Designing a minibinder against an Asaia phospholipase domain-containing protein

Target sequence: MPEHGSLPLQETGQRPSRALPYRFAVSTDADHPDKLSFSNTGKQGVVFRIRQSGHPSQHLTVLAGTSQTWTCASQGNVEIYGPHGFYRLHRPSSNLALELEEDGNKLTFVFSTSRPAEKDVLLIDHYSGEKMTCPLKARSRATETVDLVPSQGWYHVEVKSMSGDVLLAAAGHIENGEPSISDPHMGKTAHR

Starting binder: SEAEAEERVRRVMEAVERGDADQVFRLLIGIPPGDTEFFRLLNERLIAEAERTGSPVAKEVLAFIADNTSRLYPDESRRAFELLAQ

Predicted starting complex, target first:
Amino acid sequence: MPEHGSLPLQETGQRPSRALPYRFAVSTDADHPDKLSFSNTGKQGVVFRIRQSGHPSQHLTVLAGTSQTWTCASQGNVEIYGPHGFYRLHRPSSNLALELEEDGNKLTFVFSTSRPAEKDVLLIDHYSGEKMTCPLKARSRATETVDLVPSQGWYHVEVKSMSGDVLLAAAGHIENGEPSISDPHMGKTAHR
Amino acid sequence: SEAEAEERVRRVMEAVERGDADQVFRLLIGIPPGDTEFFRLLNERLIAEAERTGSPVAKEVLAFIADNTSRLYPDESRRAFELLAQ
């Protein structure tokens, strides 16, 4: 079973056993809750699996350097899966839009809504266990920044109403990693 | 670790056997693409299951993995594509 140790000679000759890190994003617009924007600024094509409750799954290919929009039905949560553990949950009826901004080892969650928010929401960081109140205001935009050093670049957050309903979720890994990915726990040991 | 990879793959394969594609993809959250122990084992188990039963879930997951990781796992992806072309 231990035949898959590291390959100390992996750089001898052409060894195309590693993919470069992907650079992709999925965002929503509070004014168009039925539209999901997929962008791929990386050098490799990306396939997303999109599953909306009540509808069959769909695979969406986004070629390197391109962007696409995908239209969801008005009802049903949308789950989006991508490579590198990428995950998004979008609820069209929530009128809550999300965009992520990466800056070094920090990840900023940018929330927006098309209608006045009556209540704050909770952002729950599943890696740290912390809960943060996200103060949404009339037609408001709010940001929350999470430090990913303790989680070695991994994130998994949920946004819940104060009554506990999940309004959106995001998981993944920041995409600025080294071209060589050699270990199952590279995100865990990126701190090395 | 090898033991962690085997446990994670076992949980994925249980969802495959139930026909629960949504749960399979939820279990993939948080797995780094360079987790060679996990992906090597998962690819082998998915190929075996697709060959044994023709499982649509196993085939869907194989297609997703092969399309996204063919540069990291070229031999496994080739085997998956060959199976899926049948």

All structures and effects on binding here are computed predictions, not measurements.

1. Would the binder's D22→T variant outcompete the starting design for the target? Prediction: No, plausibly it would lose. D22, in helix 2, forms salt bridges with the target's R49 and R51. Threonine only grazes them, and the binder repositions. These positive side chains probably need a negative partner.

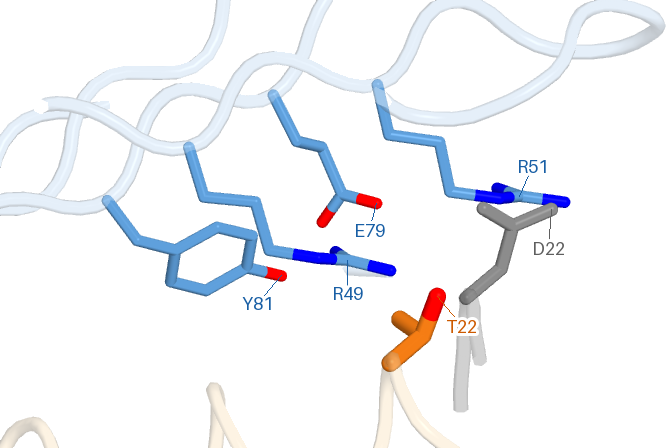
D22→T beside target R49, R51, E79 and Y81, with the old side chain gray, the new one orange and target residues blue. Dashes in these pictures mark polar contacts in a single prediction; the text follows the consensus of the predictions, so the two can differ.

2. Is E37→A an upgrade? Prediction: No, more of a sidegrade. Neither side chain at this helix 3 position keeps steady contact with the target, which likely explains the indifference, although the binder shifts. The starting design remains the current lead.

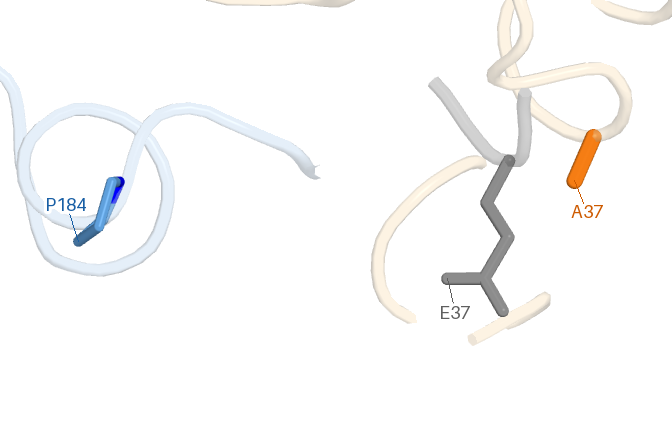
E37→A, shown with target P184.

3. Does binding rise after L72→W? Prediction: No, it stays about flat. L72, in helix 4, just brushes the target's R18. Tryptophan rests against target Y22 in an altered pose, but the added aromatic contact brings no evident advantage.

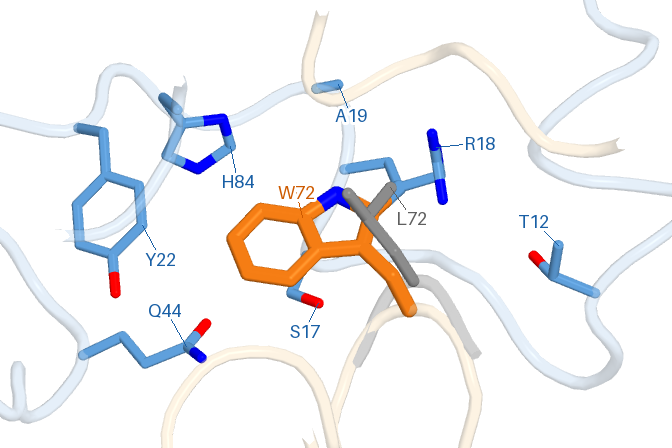
L72→W near target R18, Y22 and Q44.

4. Would the L72→F variant outcompete the current lead? Prediction: Plausibly not; they look evenly matched. The binder again moves, and phenylalanine trades leucine's faint contact with target R18 for one with P21. Position 72 seems to tolerate large hydrophobic side chains without rewarding them, and leucine stays.

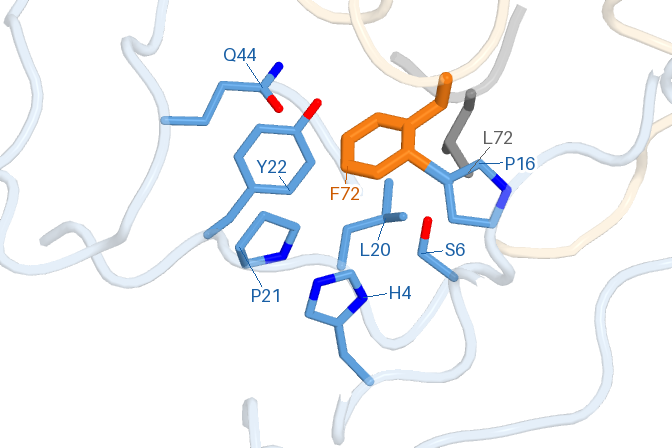
L72→F near target L20, P21 and Y22.

5. Is P32→S together with R71→Y an upgrade? Prediction: Yes, an upgrade, and this variant becomes the current lead. In the loop after helix 2, P32 scarcely reaches the target's W154. Serine nestles against target W154, S180 and I181, hydrogen-bonding to S180 and, through its own backbone, to S182. In helix 4, R71 leans on target Q44, while tyrosine also covers P21 and Y22. As the binder resettles, its G30 gains a backbone-to-backbone hydrogen bond with target G85. A more adaptable loop and a ring lying against other rings could both help, so neither change can take the credit alone.

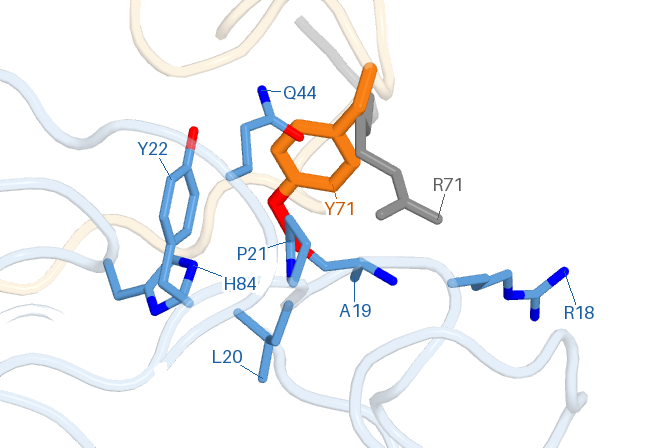
R71→Y near target P21, Y22 and Q44.

6. Does binding rise after R11→A and E60→K? Prediction: No, it falls sharply. R11, in helix 1, only skims the target's G187. E60, in helix 4, makes a salt bridge with target R49 and hydrogen bonds with S57 and H59. The variant cannot be placed reliably on the target. Putting a positive lysine beside target R49 is the likelier cause, though the changes are not tested separately.

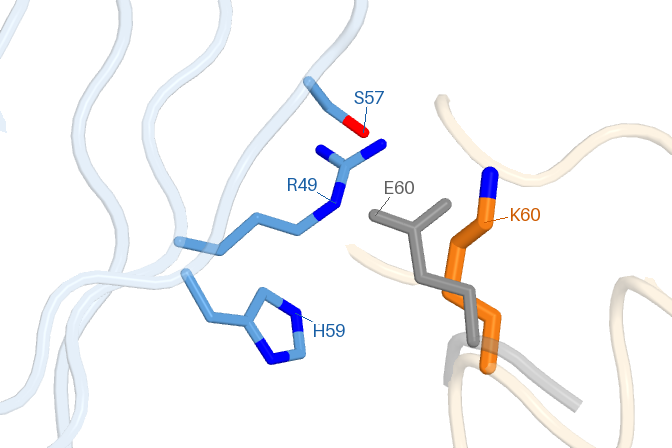
E60→K with target R49, S57 and H59.

7. Would the F64→Q variant outcompete the current lead? Prediction: No, plausibly it would lose. F64, in helix 4, lies across the target's V47, F48, R49, Y81 and G82. Glutamine hydrogen-bonds to target H59 and the V47 backbone and still meets R49, but leaves the rest of that patch. The binder's I29 also loses target Y81, and its G30 loses the bond to G85. New polar bonds apparently cannot replace the ring's broad, nonpolar fit.

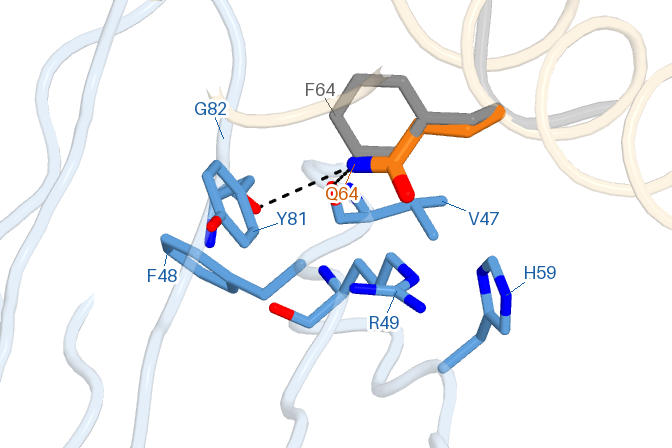
F64→Q among target V47, F48, R49, H59, Y81 and G82.

8. Is P33→D an upgrade? Prediction: Yes, a large upgrade, and it is carried forward. The loop residue P33 sits against the target's L20 and H84. Aspartate fits against target Y22, P83 and H84, hydrogen-bonding to Y22 and the H84 backbone, while its own backbone also bonds to H84. Elsewhere, binder R8 bonds to the target's M186 backbone, binder Y71 bonds to Y22 and binder L72 meets L20, although binder S32 loses its bond to S180. The gain plausibly comes from having a carboxylate and a backbone NH, both absent in proline, where the target offers polar partners.

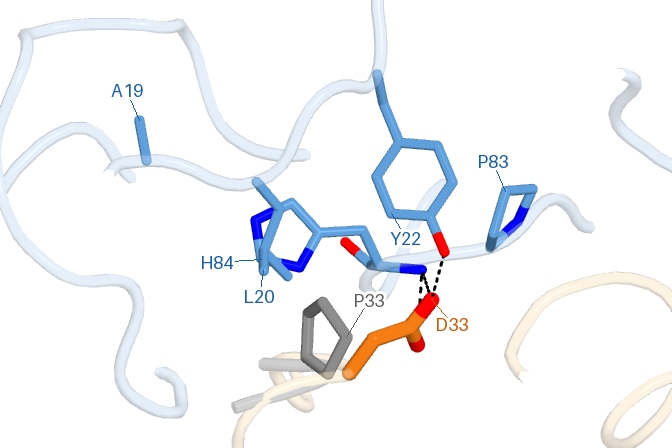
P33→D near target L20, Y22, P83 and H84.

9. Does binding rise after D67→P? Prediction: No, it stays about flat. Both residues at this helix 4 position touch the target's V47, and proline adds a backbone hydrogen bond to target Q44. In the shifted pose, binder Y71 and L72 engage target R18, but binder D33 slips off Y22 and P83, and binder R8 loses its bond to M186. Gains and losses seem to cancel, and D67 stays.

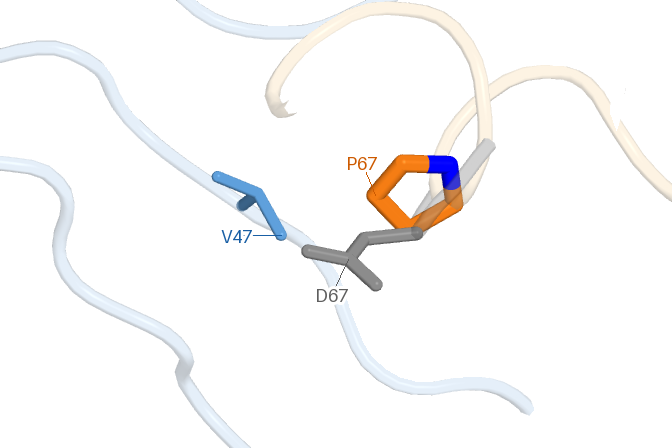
D67→P beside target V47.

10. Would the F25→E variant outcompete the current lead? Prediction: No, plausibly it would lose by a wide margin. F25, in helix 2, presses against the target's R49 and Y81. With glutamate, no dependable binding arrangement emerges. Although a negative charge might seem to suit arginine, this spot probably needs a ring's flat surface, and burying a carboxylate is costly.

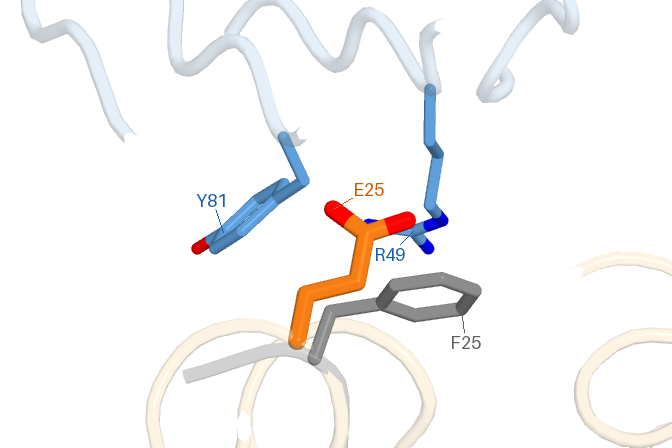
F25→E overlaid on the earlier design's pose, with target R49 and Y81.

11. Is Y71→H an upgrade? Prediction: No, more of a sidegrade. Histidine keeps tyrosine's contacts with the target's P21, Y22 and Q44, hydrogen-bonding to Q44 instead of Y22, while binder I31 loses touch with target M186. Either polar ring appears to serve, and Y71 is retained.

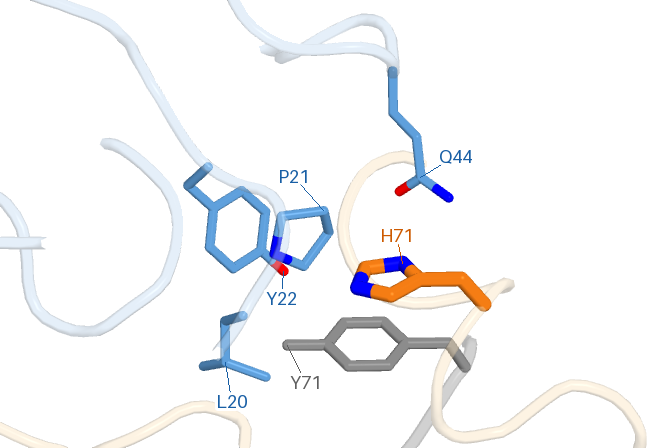
Y71→H near target P21, Y22 and Q44.

12. Does binding rise after L28→K and S32→A? Prediction: No, it falls steeply. Position 28, in helix 2, has little contact either way: leucine grazes the target's G85 and lysine its M186. Alanine gives up serine's contacts with target W154, I181 and S182, merely brushing H84. Binder I31 also parts from target M186, and binder D33 from Y22 and P83. The loop seems to be unseated, but either change could be responsible.

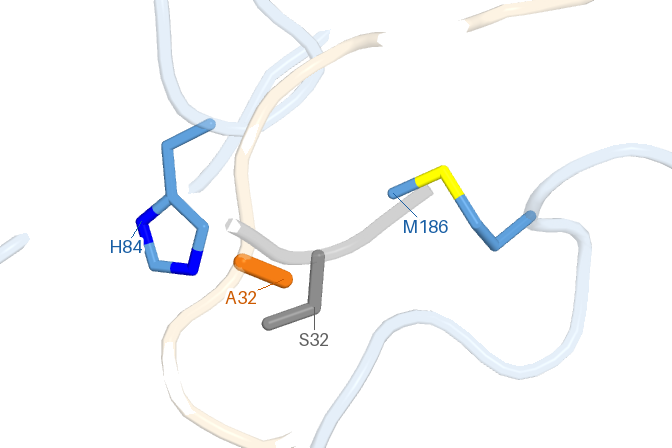
S32→A with target H84 and M186, the old binder overlaid on the new pose.

13. Would the S32→N variant outcompete the current lead? Prediction: Plausibly not; they look evenly matched. Asparagine stays against the target's W154 and I181 and also touches H84 and S182, without serine's backbone hydrogen bond to S182. That bond thus seems dispensable when a small polar residue keeps the site filled. S32 is kept.

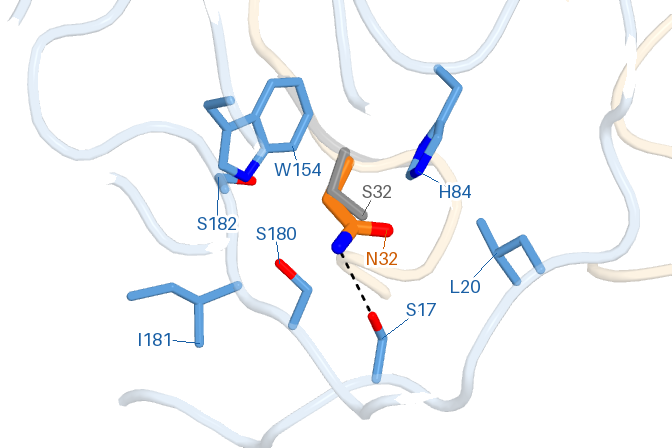
S32→N near target H84, W154, I181 and S182.

14. Is L28→Y together with E60→S an upgrade? Prediction: No, a downgrade. Tyrosine, much like leucine, only skims the target, at G82 and G85. Serine hardly reaches target H59 and forfeits glutamate's salt bridge to R49 and hydrogen bonds to S57 and H59. Binder S32 gains a bond to the target's S180 backbone, but binder R8 loses its bond to M186 and binder L72 leaves L20. Removing the acid is the likelier cause, though tyrosine may contribute.

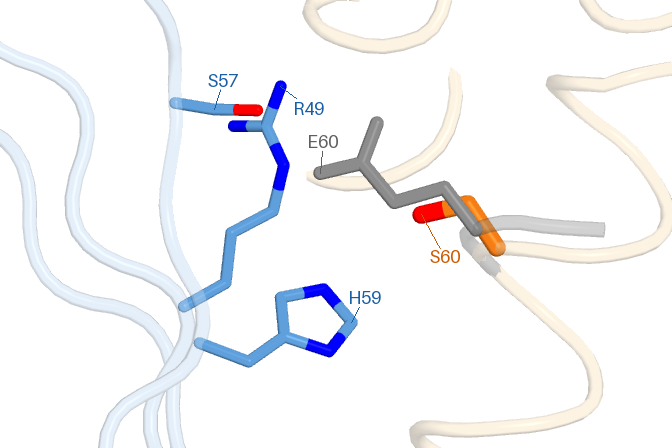
E60→S with target R49, S57 and H59.

15. Does binding rise after F25→Y and I31→D? Prediction: No, it falls markedly. Tyrosine preserves phenylalanine's contacts with the target's R49 and Y81. In the loop, aspartate keeps isoleucine's backbone bond with target G85 but loses the contact with M186. The binder moves, its R8 also leaves M186, and its G30 loses a backbone bond with target D183. A charge replacing a hydrophobic side chain beside methionine may be to blame, but tyrosine's added hydroxyl cannot be cleared.

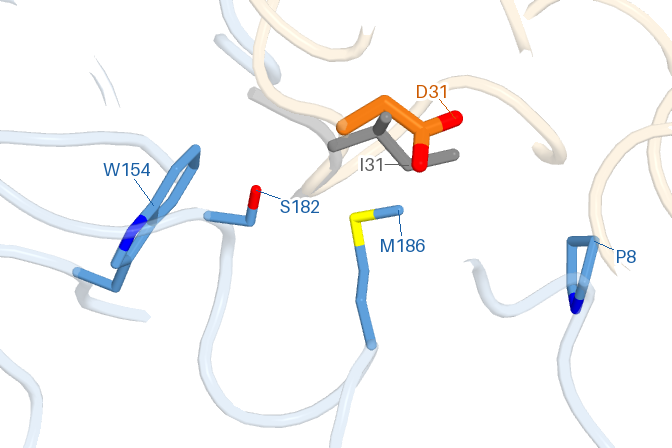
I31→D near target W154, S182 and M186.

The best design overall is variant 8, which carries P32→S, P33→D and R71→Y and is predicted to bind far better than the start.

Final binder: SEAEAEERVRRVMEAVERGDADQVFRLLIGISDGDTEFFRLLNERLIAEAERTGSPVAKEVLAFIADNTSYLYPDESRRAFELLAQ

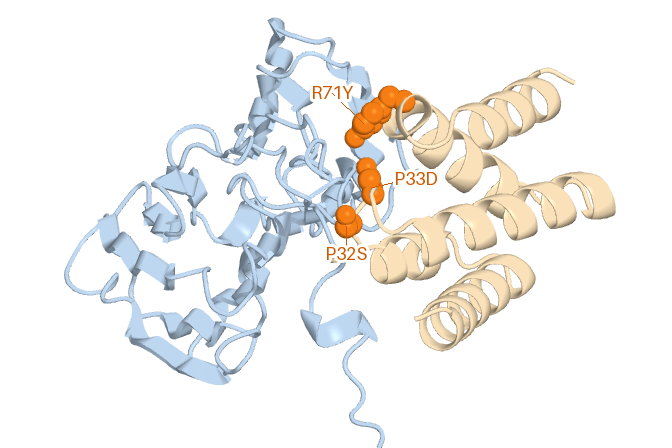
The final complex, with the target pale blue, the binder pale orange and side chains that differ from the start as orange spheres.

For this target, the predictions favor a binder that surrounds R49 with both acids and rings: D22 facing target R49 and R51, E60 facing R49, S57 and H59, and F25 and F64 covering R49 and Y81. In the binder's loop, they favor D33 bonding to target Y22 and H84, serine or asparagine at 32 against W154 and I181, and probably a hydrophobic residue at 31 beside M186. Tyrosine or histidine at 71 suits the target's P21, Y22 and Q44, while the changes tried at 37, 67 and 72 make little difference.

The predictions argue against removing the acid at 22, swapping the rings at 25 or 64 for flexible polar side chains, or keeping proline at 33. Lysine or serine at 60, aspartate at 31 and alanine at 32 also look best avoided, though that evidence comes only from paired changes.